The starting design is an antibody Fv against a bacterial restriction system protein with an Mrr-like N-terminal domain.

Target: MATKGDLVDWVVEALKAAGGAGTLLYVAKYIWEHHEKELRSTDLFYTWQYDMRWAATELRKRGTMVPAETDRRGKWTLK

Starting Fv: VH: QVQLVQSGAEVKKPGASVKVSCKAFGYTFLDYIMHWVRQAPGQGLEWVGWIITVFGETNYAQKFQGRVTMTRDTSISTAYMELSRLRSDDTAVYYCARDWEPPFGFDIWGQGTMVTVSS VL: DIQMTQSPSSVSASVGDRVTIACRASESISDDLNWYQQRPGKAPQLLIYAADNLHSGVPSRFSGSGSGTDFTLTINSLQPEDFATYYCQQESYFSTTFGGGTKLEIK

Predicted complex (target, then binder):
Amino acid sequence: MATKGDLVDWVVEALKAAGGAGTLLYVAKYIWEHHEKELRSTDLFYTWQYDMRWAATELRKRGTMVPAETDRRGKWTLK
Amino acid sequence: QVQLVQSGAEVKKPGASVKVSCKAFGYTFLDYIMHWVRQAPGQGLEWVGWIITVFGETNYAQKFQGRVTMTRDTSISTAYMELSRLRSDDTAVYYCARDWEPPFGFDIWGQGTMVTVSS
Amino acid sequence: DIQMTQSPSSVSASVGDRVTIACRASESISDDLNWYQQRPGKAPQLLIYAADNLHSGVPSRFSGSGSGTDFTLTINSLQPEDFATYYCQQESYFSTTFGGGTKLEIK
């Protein structure tokens, strides 16, 4: 059963597939294309787009993504 | 430069509807969540809901379920909030505010739209 | 919903004073707490995000601290323009909530 914690892993998965950086739109499309079944099976179906952005902030806190002030213009970047 | 500009003040009778607009300038509208927050005279801030501008998905505070509809028109970078079946305790200033990533906060707010509901 | 409780509801202080405002969440929100300043007749303005990060352009006399359930906003060397109402906000959950506000009056 998927939780918002799984979005932390899925954001990383999407960014790795893009070579380490991608737009928010790319990440959202990737997660939908690869994890739609999991999203549909829980209340994440209604909240996952908000929670995906929350997950990006978690990754910044952990040092997995670059700090917010170094990301530019709608890109999410693995450190 | 970066700003949110809201539609003008509204005076409504109980039972009517109001639709407030919020036009974004100077940034990529689709990269941000748009929130609506209201403030009754002399009171605190009350969250109404959000819209994910890129996809049109919404989430509303339970208090407003069934009475509020949030939409956007991506071609003109504008968000809308419509509140129906108005009553006198809906009198408030309604703000739009953008949110990039929680919890980075709402860094830009509209100037507010006063909605007055009186018979 | 997460309840956000601010204290005090109002405070009077003099220019140059140090003022501390408290915010408590009904359950842990990690460090996902923001602070806003609202001057009379104006929209709120972001002061601090994620508990202790100053928003761009905010004077260094403002600082935030805390995590979990207990948070504080501190204003060092209070200035006349700091007369305002201050709100905390949690963004740990999709249904964000605000504290009730703290009105700061300058003597």

Numbering is sequential along each chain. H: and L: mark the heavy and light chains, and unprefixed residues are the target's. The structures are predictions, and the binding changes are computed from them rather than measured.

CDR-H3 lies against Arg53, Trp54, Thr57 and Arg60, with H:Glu101 forming a salt bridge to Arg60. H:Ile33, H:Trp50, H:Pro102 and L:Phe94 surround Tyr50, while L:Asp31 and L:Asp32 pair with Lys61.

## Variant 1

H:Asp31Thr + H:Pro103Tyr replaces an aspartate that grazes Arg53 and Gly74 and a proline resting on Thr57. The variant ranks lower than the start and has no reliable pose. A bulky tyrosine in place of a rigid proline may distort CDR-H3, but the edits cannot be separated.

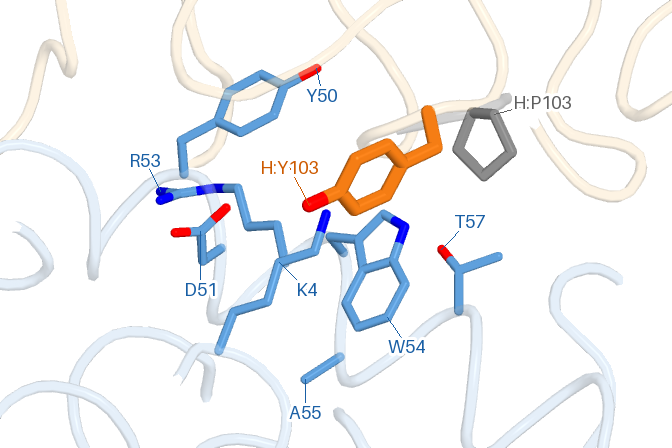
H:Pro103Tyr laid onto the earlier pose, with the old side chain gray, the new one orange, and target residues including Trp54 and Thr57 blue. Here and below, any dashes link polar atoms that lie close in one sampled model; the description keeps to bonds found in a majority of the models.

## Variant 2

H:Val54Phe enlarges a CDR-H2 residue that only brushes Arg53. It is predicted to impair binding, so the start remains the working design. The Fv cannot be placed confidently, perhaps because a ring next to H:Phe55 crowds the loop.

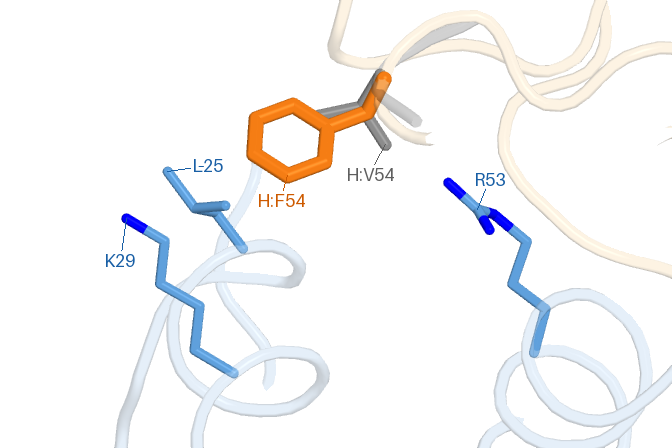
H:Val54Phe with Leu25, Lys29 and Arg53.

## Variant 3

H:Val54Phe + H:Phe55Gly repeats that edit near Arg53 and removes the neighboring ring from Leu25, Ala28 and Gln49. This ranks higher and becomes the working design.

The pose shifts, putting H:Phe54 against Leu25, Ala28 and Lys29 and letting the H:Asp31 backbone hydrogen-bond to Arg53. Comparison with variant 2 suggests that glycine supplies the room or flexibility the new ring needs to take over this hydrophobic patch.

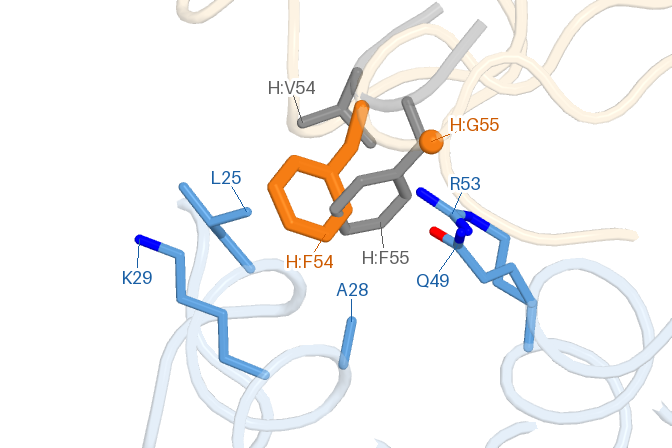
H:Val54Phe + H:Phe55Gly with Leu25, Ala28, Lys29 and Gln49.

## Variant 4

L:Asp31Tyr changes a CDR-L1 aspartate that now has no consistent target contact. The result is a far poorer predicted binder, with no dependable pose. Lost contacts do not explain this, though tyrosine may be too large here.

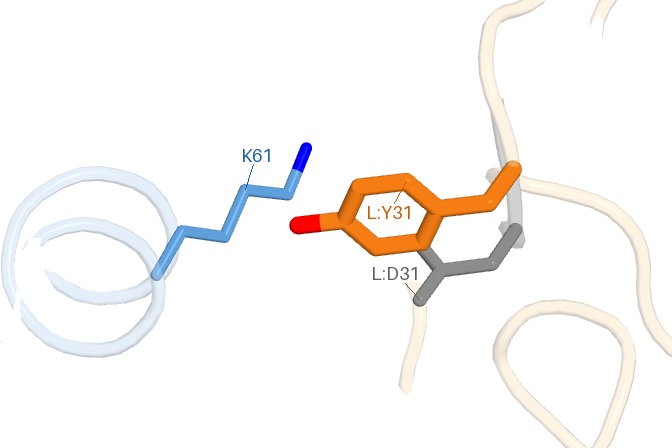
L:Asp31Tyr with Lys61.

## Variant 5

H:Trp100Leu replaces a CDR-H3 tryptophan that lies against Leu24, Gly74 and Trp76 and bonds to Arg53 through its backbone. It ranks far lower.

Leucine only skims Arg53 and Ala68. The pose moves, and H:Phe54 loses Ala28 and Lys29, suggesting that the broad indole helps position the whole Fv.

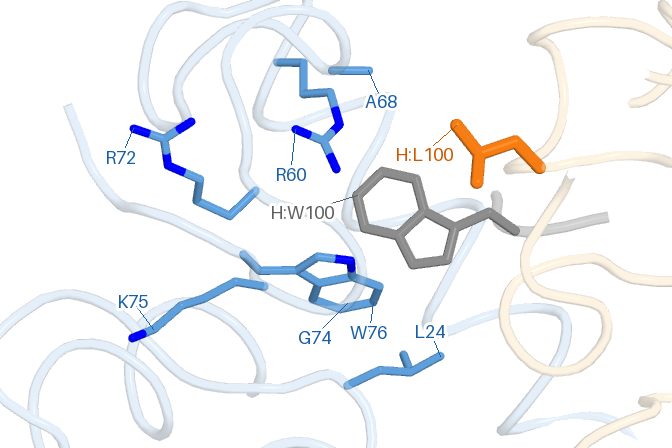
H:Trp100Leu with Leu24, Ala68, Gly74 and Trp76.

## Variant 6

The edits are H:Leu30Thr + L:Ser30Tyr + L:Asp32Phe + L:Tyr93Glu. The leucine contacts Leu25, the serine brushes Lys61, the aspartate meets Trp54 and pairs with Lys61, and the tyrosine rests on Lys4. This is expected to be a much weaker binder. No trustworthy pose emerges, and lost packing or the lost salt bridge could contribute.

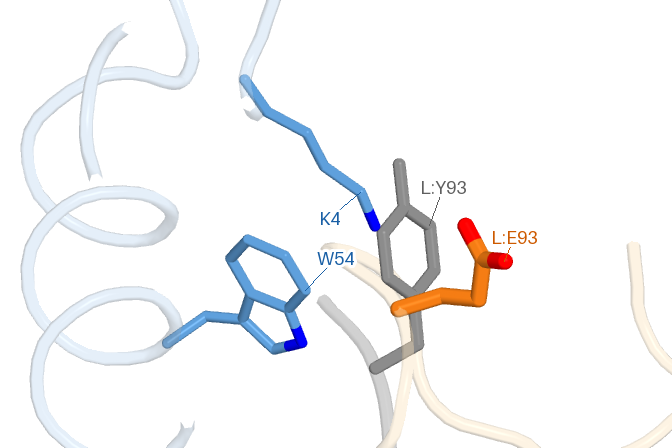
L:Tyr93Glu with Lys4 and Trp54.

## Variant 7

H:Ile33Pro alters a CDR-H1 residue tucked against Tyr50 and Arg53. The variant ranks far lower, and its placement is uncertain. Proline probably gives up that packing while constraining the backbone.

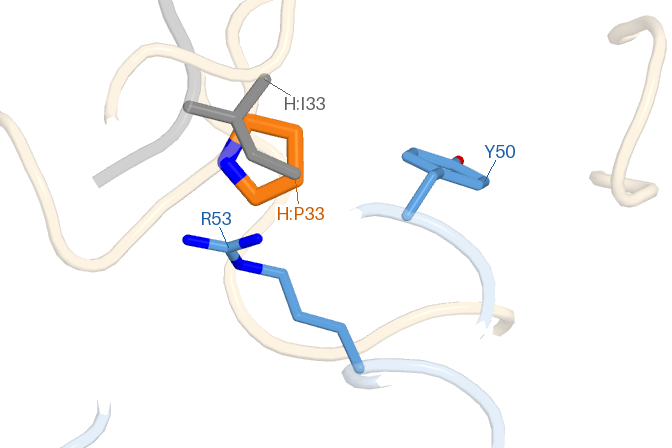
H:Ile33Pro with Tyr50 and Arg53.

## Variant 8

H:Tyr32Gln + H:Glu57Thr + L:Tyr93Trp + L:Phe94Ile involves both chains. The old heavy-chain residues graze Arg53 and contact Gln49, respectively, while the CDR-L3 rings cover Lys4, Thr47 and Tyr50. The combination is predicted to impair binding greatly. Without a reliable pose, disturbed packing around Tyr50 is only a guess.

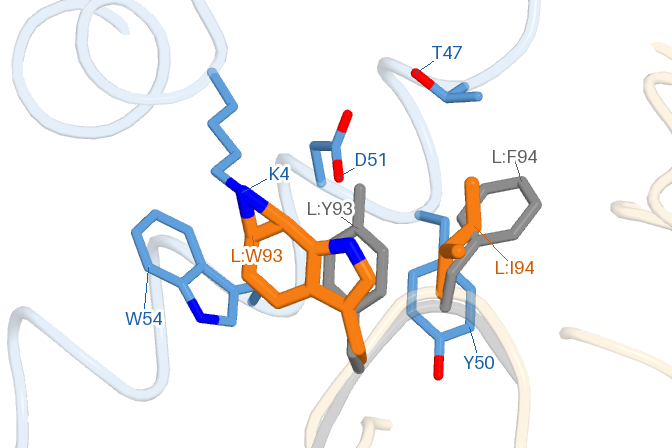
L:Tyr93Trp + L:Phe94Ile with Lys4, Thr47 and Tyr50.

## Variant 9

H:Leu30Ile + L:Tyr49Met changes the leucine on Leu25 and a framework tyrosine that just reaches Glu69. It is a much poorer predicted binder, with no settled pose. Isoleucine, like threonine in variant 6, branches near the backbone and may fit badly, but neither is tested alone.

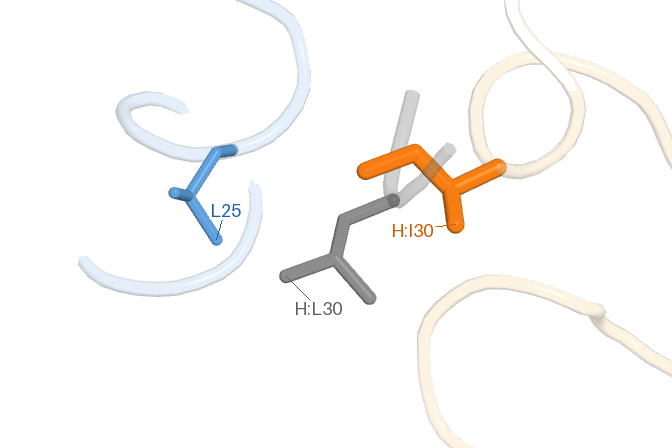
H:Leu30Ile with Leu25.

## Variant 10

Here the edits are H:Ile33Val + L:Asp31Ser + L:Tyr93His + L:Phe94Trp. The isoleucine contacts Tyr50 and Arg53, the aspartate has no regular partner, the tyrosine meets Lys4, and the phenylalanine covers Thr47 and Tyr50. The variant ranks lower.

Valine and tryptophan keep their predecessors' partners, whereas histidine leaves Lys4 and only brushes Tyr50. Looser packing is a plausible cause.

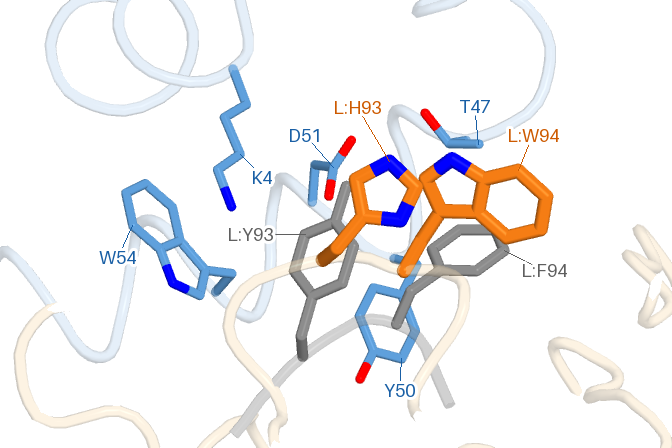
L:Tyr93His + L:Phe94Trp with Lys4, Thr47 and Tyr50.

## Variant 11

H:Trp50Ile + H:Glu101Asp shrinks a ring on Tyr50 and shortens the glutamate that pairs with Arg60 and hydrogen-bonds to Thr57 and Trp76. A weaker binder is expected.

Isoleucine still contacts Tyr50. Aspartate forms salt bridges with Arg53 and Arg60 but loses the side-chain bonds to Thr57 and Trp76. Reach may matter as well as charge, although the smaller residue on Tyr50 could also be responsible.

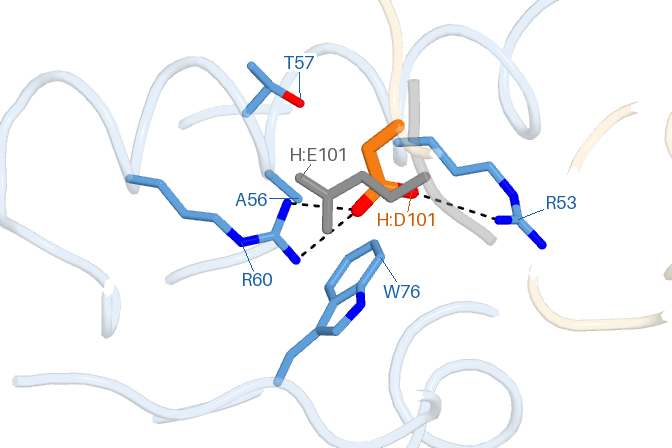
H:Glu101Asp with Arg53, Thr57, Arg60 and Trp76.

## Variant 12

H:Leu30Lys + H:Gly55Lys + L:Ser92Tyr + L:Tyr93Asn replaces the leucine on Leu25, the glycine grazing Gln49, the serine grazing Trp54 and the tyrosine on Lys4. It ranks far lower and yields no convincing pose. The lysines may be unwelcome near Lys29 and Arg53, and losing glycine may crowd CDR-H2 again.

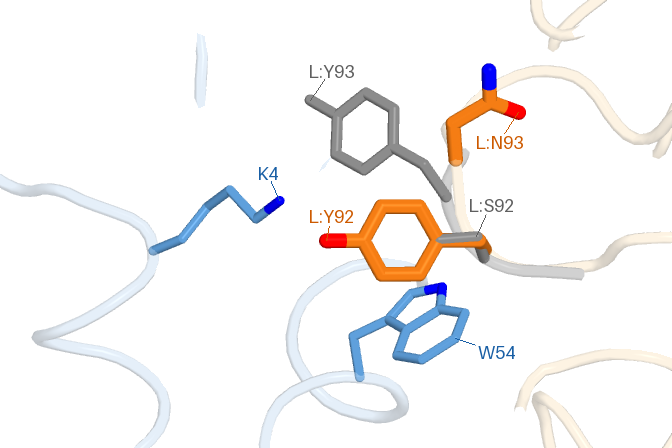
L:Ser92Tyr + L:Tyr93Asn laid onto the earlier pose, with Lys4 and Trp54.

## Variant 13

H:Phe104Leu trims a CDR-H3 residue that leans on Arg60 and bonds to Arg72 through its backbone. It is predicted to improve binding greatly and joins the working design.

Leucine sits against Ala68, its backbone bonds to Arg73, and H:Tyr32 gains a hydrogen bond to the Arg73 backbone. The smaller side chain probably lets this target loop settle closer.

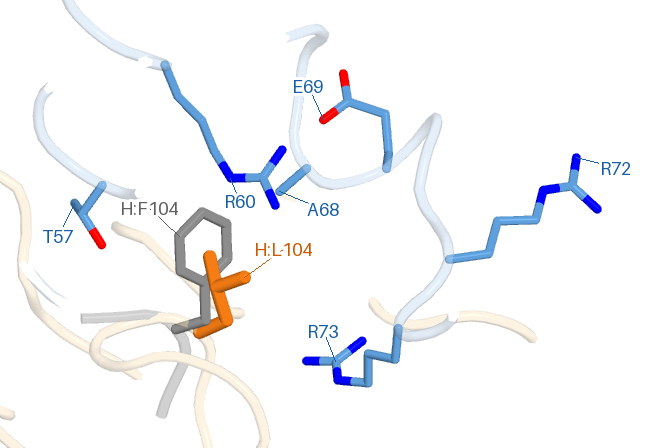
H:Phe104Leu with Arg60, Ala68, Arg72 and Arg73.

## Variant 14

The edits are H:Asp31Glu + H:Phe54Leu + L:Asp32Asn + L:Phe94Arg. Beforehand, H:Asp31 hydrogen-bonds to Leu25 and Arg53, H:Phe54 covers Leu25, Ala28 and Lys29, L:Asp32 meets Trp54, and L:Phe94 contacts Thr47 and Tyr50. This better predicted binder becomes the working design.

Glutamate hydrogen-bonds to Thr23 and the backbone of Leu24 and Leu25. Leucine contacts Leu25 and Gln49, asparagine skims Trp54, and arginine stays on Tyr50. The longer acid may better reach the exposed amides at the start of that helix, but no single edit can be credited.

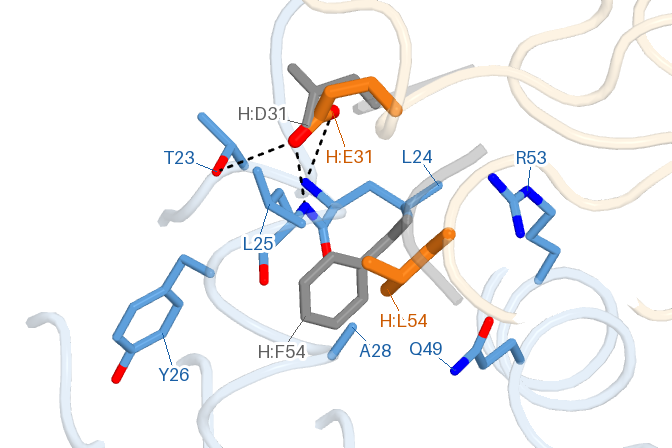
H:Asp31Glu + H:Phe54Leu with Thr23, Leu24, Leu25 and Gln49.

## Variant 15

H:Trp100Tyr replaces the indole now spanning Leu24 and Arg73 through Trp76. It ranks lower. Tyrosine keeps Leu24, Arg73 and Gly74 but loses Lys75 and Trp76, so the smaller ring seems to fill the site only partly.

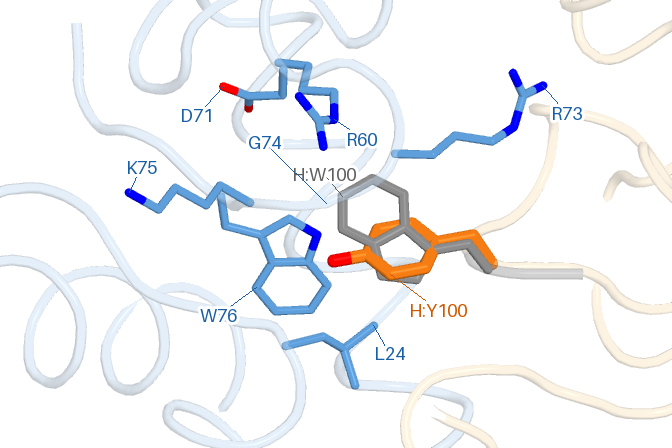
H:Trp100Tyr with Leu24 and Arg73 through Trp76.

## Variant 16

H:Trp100Asp + H:Pro103Ser + L:Tyr49Asp + L:Arg94His replaces the same indole, the proline on Trp54 and Thr57, the tyrosine on Glu69 and the arginine on Tyr50. It is expected to be a far weaker binder.

Both aspartates form salt bridges with Arg73, serine bonds to Lys61, and histidine contacts Thr47 and Tyr50. These gains apparently cannot replace the indole's packing and the contacts that H:Leu30 and H:Leu104 also lose.

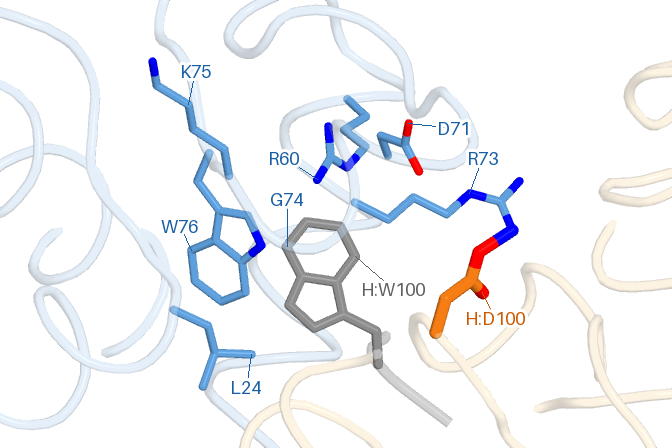
H:Trp100Asp with Leu24, Arg73 and Trp76.

## What the target wants

Variant 14 is the best overall and ranks far higher than the start. It carries H:Asp31Glu + H:Val54Leu + H:Phe55Gly + H:Phe104Leu + L:Asp32Asn + L:Phe94Arg.

Final Fv: VH: QVQLVQSGAEVKKPGASVKVSCKAFGYTFLEYIMHWVRQAPGQGLEWVGWIITLGGETNYAQKFQGRVTMTRDTSISTAYMELSRLRSDDTAVYYCARDWEPPLGFDIWGQGTMVTVSS VL: DIQMTQSPSSVSASVGDRVTIACRASESISDNLNWYQQRPGKAPQLLIYAADNLHSGVPSRFSGSGSGTDFTLTINSLQPEDFATYYCQQESYRSTTFGGGTKLEIK

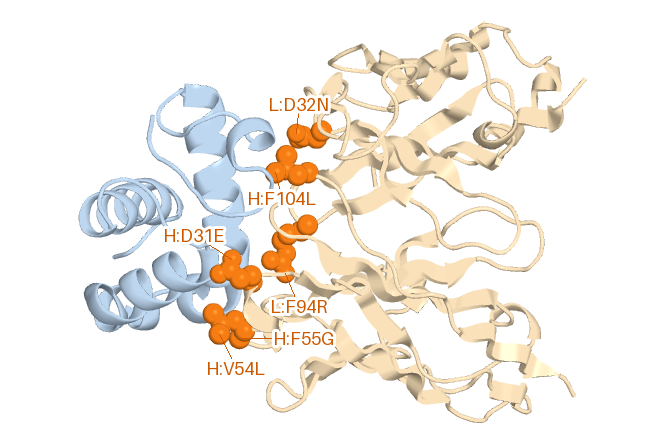
The final complex, with the target pale blue, the binder pale orange, and side chains that differ from the start as orange spheres.

From single edits, the predictions favor tryptophan at H:100 against Leu24 and the Arg73 to Trp76 loop, leucine over phenylalanine at H:104, and isoleucine over proline at H:33 against Tyr50 and Arg53.

Combined edits give less certain support to long acidic side chains at H:31 and H:101, reaching the Leu24 helix and Arg60, respectively. They also favor hydrophobic residues at H:30 and H:54 around Leu25, glycine at H:55, and keeping H:Trp50, H:Pro103 and L:Tyr93 around Tyr50 and Trp54.

The predictions argue against adjacent phenylalanines at H:54 and H:55, tyrosine at L:31, and trading CDR-H3 packing for extra salt bridges.